The target is a helix-turn-helix type 11 domain-containing protein from unclassified Candidatus Bathyarchaeota.

Target sequence, possibly one domain of the protein: MSTAKLKKDVLKHLQAKPLSLAELAVVMGLKEKRVFRLLRSLFEGSEIAPLRGPDGARKYRTTTEEEKEAAKKAKEGDEEIDDDEDDEEDE

Starting nanobody binder, numbered sequentially along the chain: QVQLQESGGGLVQPGGSLRLSCAASGFTISTAAMGWFRQAPGKEREFVAASSWSRGSTNYADSVKGRFTISTDNAKNTVYLQMNSLNSGDTAVYYCAADDLTGGLYPDEDYWSYWGQGTQVTVSS

The two are predicted to dock like this:
């Protein structure tokens, strides 16, 4: 299963409702460390954000188009190019 | 750009105390987990301590419990490691680390996205 497909599956689940790392691991049938790497990649790409308000278990949601646009403007002025290992060859 | 800058390392006698600081820029520490790791020559980097934005959430390696205290100053965006009762086994390069994704206090270094350059602590024996 490609990393790109798994990232899309994460977003699909989060569009339905906010979920934590542990909840995503359960619903996707993946190890938590793999879900962590998917979430980190999506977070760095501004595709997800943590829910507001502190609690004992952080949950994630998909970002709005306004949030994505704001992140693009910030990257234009201050971006550091990261190697994203989760974008390995899907072909 | 996220940066972590450690300071406060140095030479100390056994039984002595030292306080390390880690100034963060590019993110707000009150929304992240902050941690300390250390690496002695020829050894793998090991977890020392972590604290999260969640009140009362700390985690310490067994070897430092009761001697080391992690704390934060959100106004200065800085995390500290107070080290007391130091011994030669504490000699290492100490690294500050941050996890702004989960806020978890993981001993596994792979869960930490940002790292400082390290500061040397030497306990003379």
């Amino acid at each position: 299963m490609s990393t790109a497909k798994l990232k899309k599956d994460v977003l699909k689940h989060l569009q339905a409702k906010p979920l934590s790392l542990a909840e995503l691991a359960v619903v996707m049938g993946l190890k938590e460390k793999r879900v962590f790497r998917l979430l980190r990649s999506l977070f760095e790409g501004s595709e997800i954000a943590p829910l507001r308000g502190p609690d004992g278990a952080r949950k994630y949601r998909t970002t709005t188009e306004e949030e994505k646009e704001a992140a693009k403007k910030a990257k234009e002025g201050d971006e550091e190019i990261d190697d994203d290992e989760d974008d390995e060859e899907d072909e | 750009q996220v940066q972590l800058q450690e300071s406060g390392g140095g030479l100390v006698q056994p039984g002595g105390s030292l306080r390390l600081s880690c100034a963060a820029s590019g993110f707000t520490i009150s929304t992240a987990a902050m941690g300390w790791f250390r690496q002695a020559p020829g050894k793998e980097r090991e977890f020392v301590a972590a604290s999260s934005w969640s009140r009362g959430s700390t985690n310490y390696a067994d070897s430092v419990k009761g001697r080391f205290t992690i704390s934060t100053d959100n106004a200065k965006n800085t995390v500290y490691l107070q080290m007391n009762s130091l011994n030669s086994g504490d000699t290492a390069v100490y690294y500050c680390a941050a996890d702004d994704l989960t806020g978890g206090l993981y001993p596994d270094e792979d869960y930490w996205s940002y790292w400082g350059q390290g500061t040397q602590v030497t306990v003379s024996s």

Every structure and binding effect described here is a computational prediction, not a measurement.

The binder edit Thr102Asn, in CDR3, is predicted to hurt binding. Threonine packs against the target's Phe36, and asparagine keeps that contact while adding a hydrogen bond to the target's Tyr60. The binder's Asp99 also comes to rest on Phe36. These added contacts do not explain the loss, and the starting design remains the parent sequence.

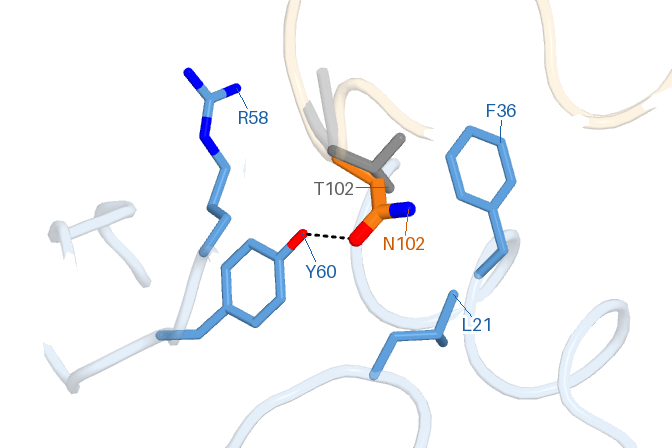
Thr102Asn beside target Leu21, Phe36, Arg58 and Tyr60, with the old side chain gray, the new one orange and target residues blue. Only one of the repeated predictions is pictured each time, with dashes for its possible hydrogen bonds; only those that persist from model to model count as bonds in the text.

Against the parent sequence, Thr31Tyr with Asp110Glu and Tyr111Leu is predicted to bind far more weakly. In the parent, Asp110 forms a salt bridge with the target's Lys33, Tyr111 lies against the target's Lys33 and Phe36, and Thr31 in CDR1 grazes the target's Arg58. The candidate cannot be placed reliably. Lengthening the acid and removing the ring beside it may disturb the hold on Lys33.

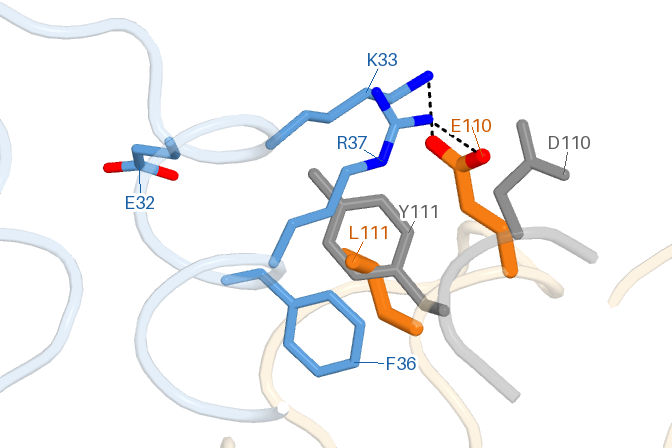
Tyr111Leu and Asp110Glu, with target Glu32, Lys33, Phe36 and Arg37.

The candidate carrying Tyr106Trp, Tyr111Met and Ser113Tyr shows a loss in computed affinity. The parent's Tyr106 and Ser113 only brush the target's Leu21 and Arg40, respectively, and both become bulkier, while flexible methionine replaces the ring at 111. No dependable complex emerges, so crowding and lost aromatic packing are only possible causes.

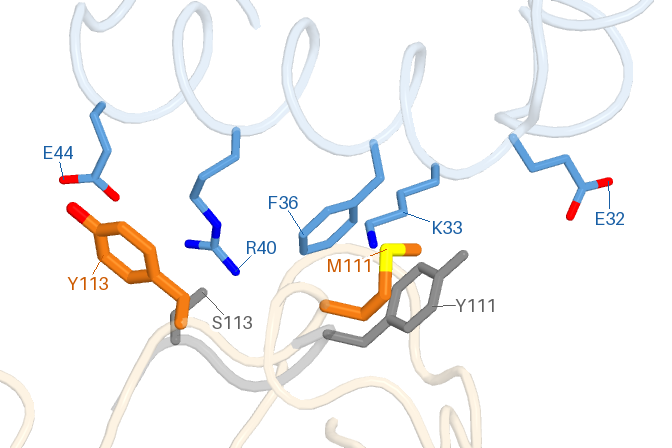
Tyr111Met and Ser113Tyr, with target Glu32, Lys33, Phe36, Arg40 and Glu44.

If Leu101Gln, Thr102Asp and Gly103Tyr are applied, predicted binding falls sharply. The binder's Leu101 nestles among the target's Phe36, Leu39, Arg40, Phe43 and Tyr60, and its backbone hydrogen-bonds to the target's Arg58 and Tyr60. Glutamine brings a polar amide to this largely hydrophobic pocket, while the neighbouring edits add charge and bulk. Any of these could explain why the candidate's placement is uncertain.

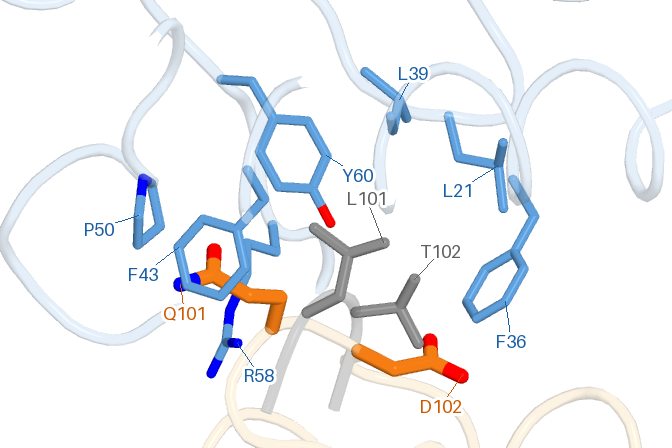
Leu101Gln and Thr102Asp laid onto the parent's pose, with target Leu21, Phe36, Leu39, Phe43, Arg58 and Tyr60.

Together, Tyr106Trp, Asp108Glu and Asp110Glu seem to hurt binding badly in the model. Both of the parent's aspartates form salt bridges with the target's Lys33. Glutamate keeps the charge but reaches farther, and no trustworthy pose results. Length may therefore matter here, although the larger ring at 106 could also be responsible.

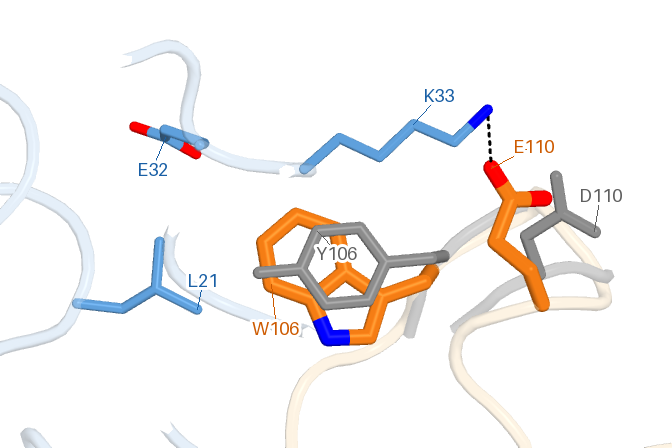
Asp110Glu and Tyr106Trp, with target Leu21, Glu32 and Lys33.

Compared with the parent sequence, Ser54Glu is predicted to bind far more strongly. This CDR2 serine has no lasting contact with the target. Glutamate packs along the target's Arg52 and forms salt bridges with it and with the target's Arg58, while the binder's Asp99 settles against the target's Phe36. The edit accounts for the gain by itself, probably because a long acidic side chain can reach and complement the arginines. This candidate becomes the parent sequence.

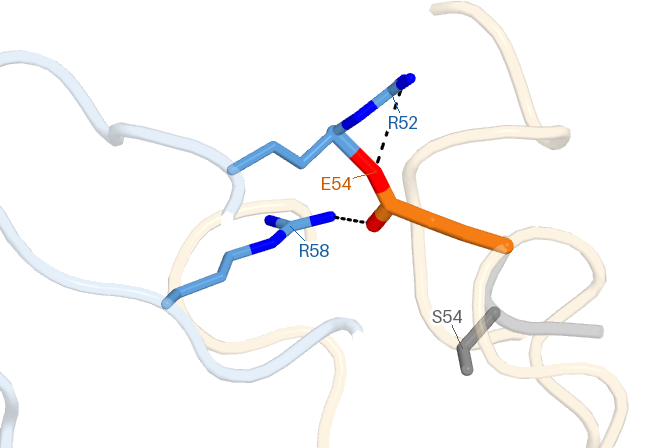
Ser54Glu, with target Arg52 and Arg58.

Modelled against the target, Asp100Asn with Thr102Asn and Glu109Asp loses affinity. The binder's Asn100 keeps the aspartate's backbone hydrogen bond to the target's Arg58 and adds a hydrogen bond to the target's Arg40. Asn102 again reaches the target's Tyr60, and position 109 makes no steady contact either way. The contacts leave the loss unexplained, though removing a negative charge near arginines may contribute.

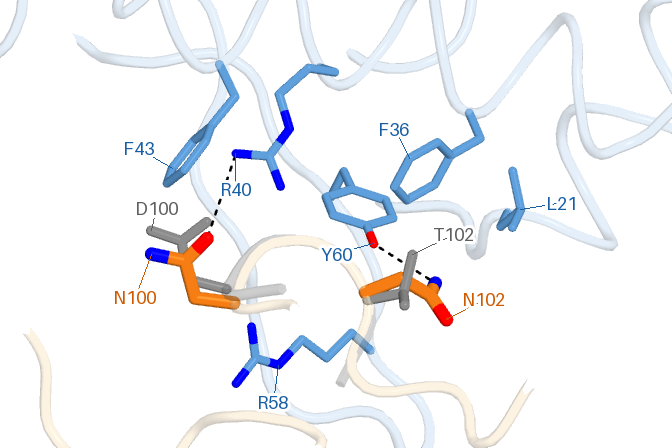
Thr102Asn and Asp100Asn, with target Phe36, Arg40, Phe43, Arg58 and Tyr60.

With Glu54Trp, Gly103Pro and Tyr111Thr in place, binding is expected to drop steeply. Tryptophan cannot make the glutamate's salt bridges to the target's Arg52 and Arg58. Proline restricts the CDR3 backbone, and threonine is much smaller than the tyrosine that covers the target's Lys33 and Phe36. The model finds no convincing arrangement, and the causes cannot be separated.

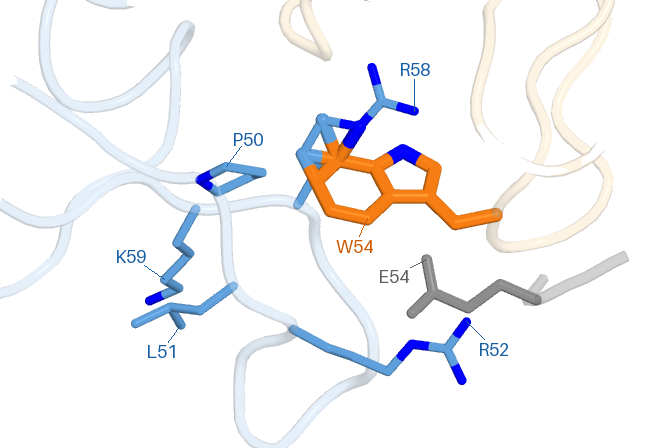
Glu54Trp, with target Pro50, Leu51, Arg52, Arg58 and Lys59.

Thr102Asn alone, now on the parent that carries Glu54, is predicted to hurt binding severely. Threonine again starts out against the target's Phe36, but this time the asparagine candidate has no reliable pose. Contacts cannot explain why the penalty is larger than it was on the starting design.

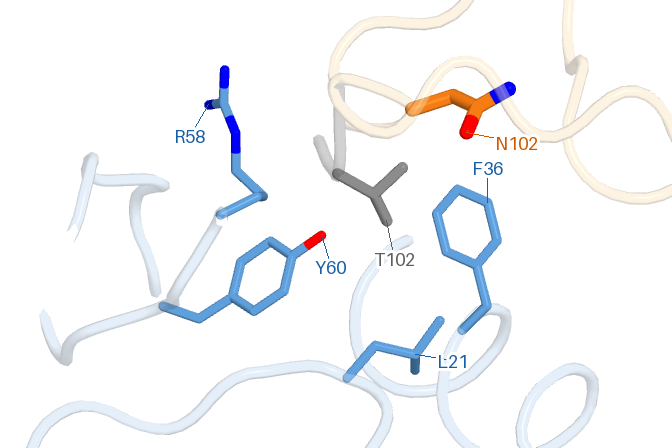
Thr102Asn, with target Leu21, Phe36, Arg58 and Tyr60.

Relative to the parent sequence, Asp100Thr with Thr102Asn and Asp108Gln is much weaker in predicted binding. The parent's Asp100 makes a backbone hydrogen bond to the target's Arg58, and its Asp108 pairs with the target's Lys33, a salt bridge that neutral glutamine cannot form. The candidate's position is unresolved. Losing acids may be costly, but Thr102Asn alone already produces a large drop.

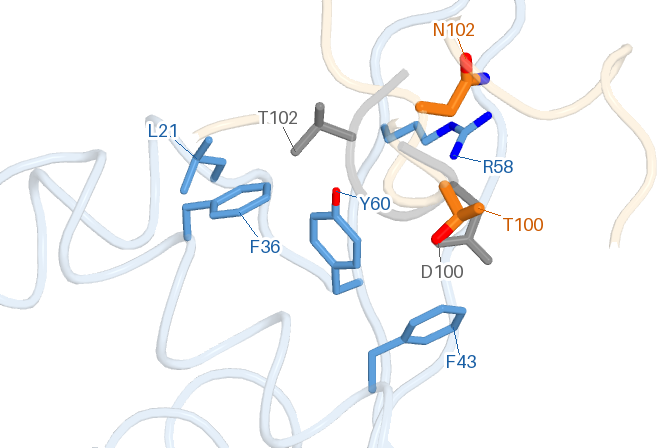
Thr102Asn and Asp100Thr laid onto the parent's pose, with target Phe36, Phe43, Arg58 and Tyr60.

The combination of Trp53Ser, Thr102Asn and Ser113Leu shows a gain in computed affinity. The binder's Trp53, which lay against the target's Arg58 at the start, has no steady contact in this parent, and neither does its replacement. Ser113 rests only on the target's Arg40, whereas leucine spreads across the target's Phe36, Arg40 and Phe43 and adds a backbone hydrogen bond to Arg40. Asn102 hydrogen-bonds to the target's Tyr60, and the binder's Asp99 leaves Phe36. Leucine covering the aromatic patch is a plausible source of the gain, though it is never tested alone. All three edits enter the parent sequence.

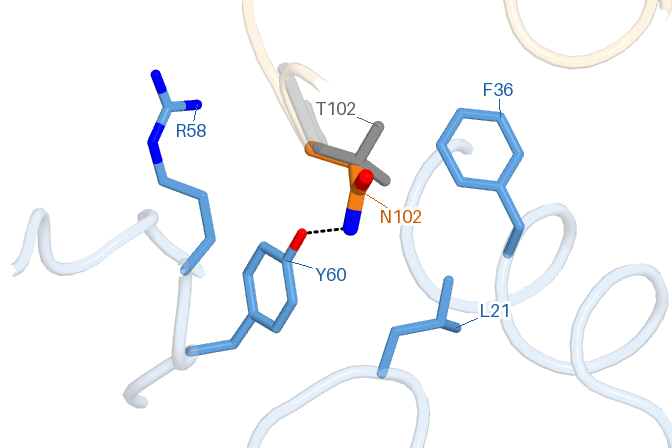
Thr102Asn, with target Leu21, Phe36, Arg58 and Tyr60.

Applying Thr31Asp, Arg55Tyr and Asn102Gln sends predicted binding down. The binder's position 31 keeps its backbone hydrogen bond to the target's Arg58. Arg55 hydrogen-bonds to the backbone of the target's Gly56, while tyrosine bonds to that of the target's Gly53 and packs on both glycines. Gln102 retains the contacts with the target's Phe36 and Tyr60 and also reaches its Leu21. Nothing here clearly accounts for the loss, and the parent is kept.

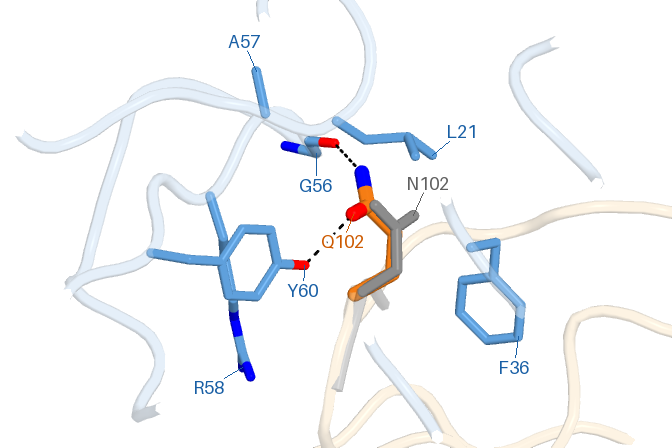
Asn102Gln, with target Leu21, Phe36, Arg58 and Tyr60.

Asp100Pro, Asn102Tyr and Leu113Trp together seem, by prediction, to do great harm to binding. In the parent, Asp100 lies against the target's Phe43, and Leu113 fits across the target's Phe36, Arg40 and Phe43. Proline may distort the loop just before the binder's Leu101, and tryptophan may be too large at 113. With no credible pose, the effect of tyrosine at 102 cannot be read.

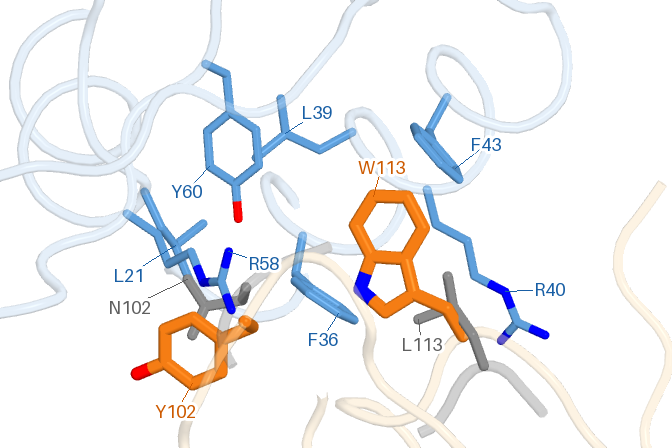
Leu113Trp and Asn102Tyr, with target Leu21, Phe36, Arg40, Phe43 and Tyr60.

Set against the parent sequence, Thr31Ser with Asp110Lys and Leu113Glu is far weaker in modelled binding. Lysine at 110 puts a positive charge where aspartate paired with the target's Lys33, and glutamate at 113 puts a charge where leucine covered the target's Phe36 and Phe43. Both look more disruptive than the small change at 31, although the complex is too uncertain to confirm this.

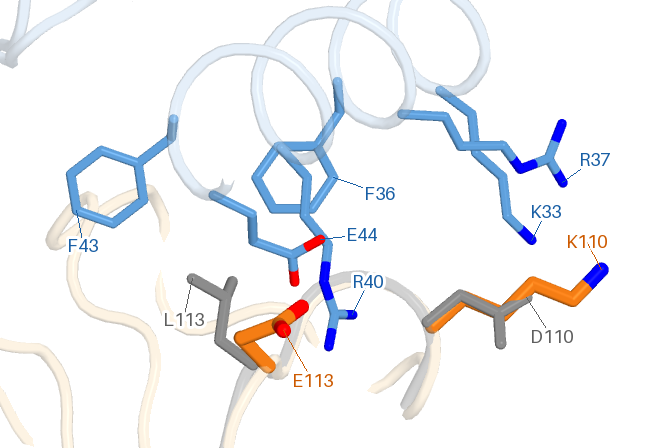
Leu113Glu and Asp110Lys laid onto the parent's pose, with target Lys33, Phe36, Arg40 and Phe43.

The candidate with Asn102Trp, Gly103Thr and Tyr106His gains predicted affinity. Tryptophan gives up the asparagine's hydrogen bond to the target's Tyr60 and packs against the target's Leu21 as well as Phe36. Thr103 grazes the target's Arg58, while His106 loses the tyrosine's faint contacts with the target's Leu21 and Glu32. A broad ring may suit this nonpolar surface better than an amide, but no edit is isolated. All three pass into the parent sequence.

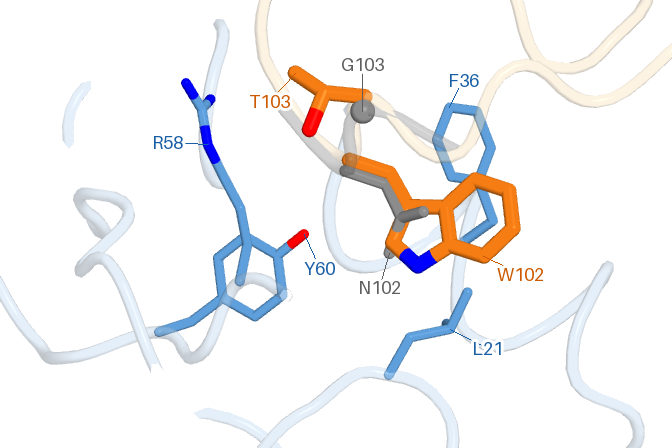
Asn102Trp and Gly103Thr, with target Leu21, Phe36, Arg58 and Tyr60.

If the binder takes on Arg55Leu, Tyr111Asp and Tyr114Ile, binding is expected to fall a long way. The parent's Arg55 rests on the target's Gly56, Tyr114 brushes the target's Phe43, and Tyr111 covers the target's Lys33 and Phe36. Aspartate could complement the lysine but offers little surface to the phenylalanine. As with every other replacement of Tyr111, each made alongside other edits, no reliable pose is found.

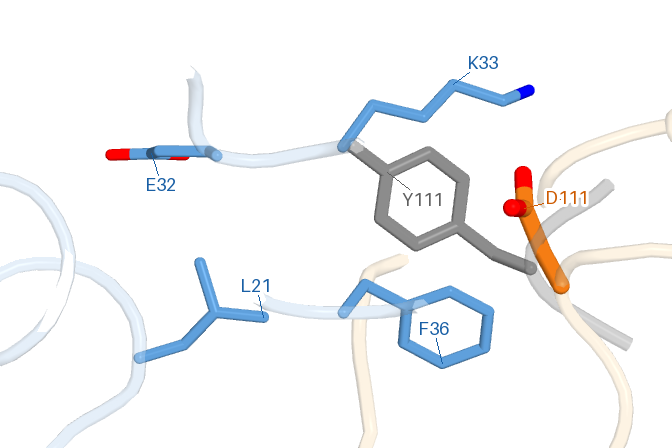
Tyr111Asp, with target Leu21, Glu32, Lys33 and Phe36.

Leu101Ile, Leu113Ile and Tyr114Glu are predicted to hurt binding greatly. Both of the parent's leucines press on the target's Phe36, Arg40 and Phe43. Isoleucine is similarly hydrophobic but branches closer to the backbone, so it may fit poorly. The new charge at 114, near Phe43, could equally explain why the model cannot place this candidate with confidence.

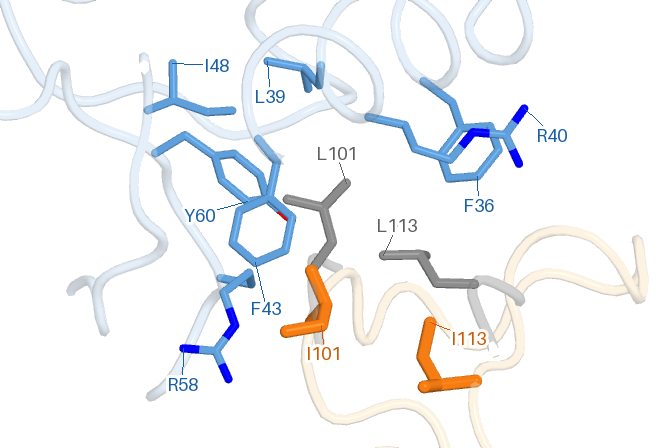
Leu101Ile and Leu113Ile, with target Phe36, Leu39, Arg40, Phe43 and Tyr60.

The best design carries Trp53Ser, Ser54Glu, Thr102Trp, Gly103Thr, Tyr106His and Ser113Leu relative to the start. It is predicted to bind far better than the starting nanobody, with a confidently modelled interface.

Its sequence: QVQLQESGGGLVQPGGSLRLSCAASGFTISTAAMGWFRQAPGKEREFVAASSSERGSTNYADSVKGRFTISTDNAKNTVYLQMNSLNSGDTAVYYCAADDLWTGLHPDEDYWLYWGQGTQVTVSS

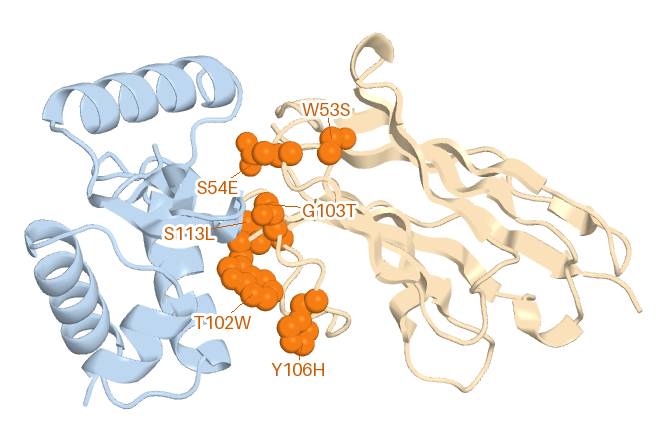
The whole final complex, with the target pale blue, the binder pale orange and side chains that differ from the start as orange spheres.

The predictions favor a binder that covers the target's hydrophobic patch and meets the surrounding basic residues with acids. The binder's Leu101 sits centrally among the target's Phe36, Leu39, Arg40, Phe43 and Tyr60. Leucine at binder position 113 extends the coverage, tryptophan at 102 reaches the target's Leu21, and tyrosine at 111 spans the target's Phe36 and Lys33. Backbone hydrogen bonds from binder positions 31, 100 and 101 to the target's Arg58 help seat the loops.

Among the acids, glutamate at binder position 54 has the clearest support, as the only edit that improves predicted binding on its own. In the best design it packs against the target's Arg52 and forms a salt bridge with its Arg58. Aspartates are favored at binder positions 108 and 110, facing the target's Lys33.

The predictions argue against removing, lengthening or reversing those aspartates' charged groups, losing the ring at 111, introducing proline at 100 or 103, and replacing the leucines at 101 and 113 with polar, bulkier or differently branched residues. These warnings come from combined edits, so each is tentative. They also give no reason to chase a hydrogen bond from position 102 to the target's Tyr60, since asparagine there lowers predicted affinity whenever it is the only edit.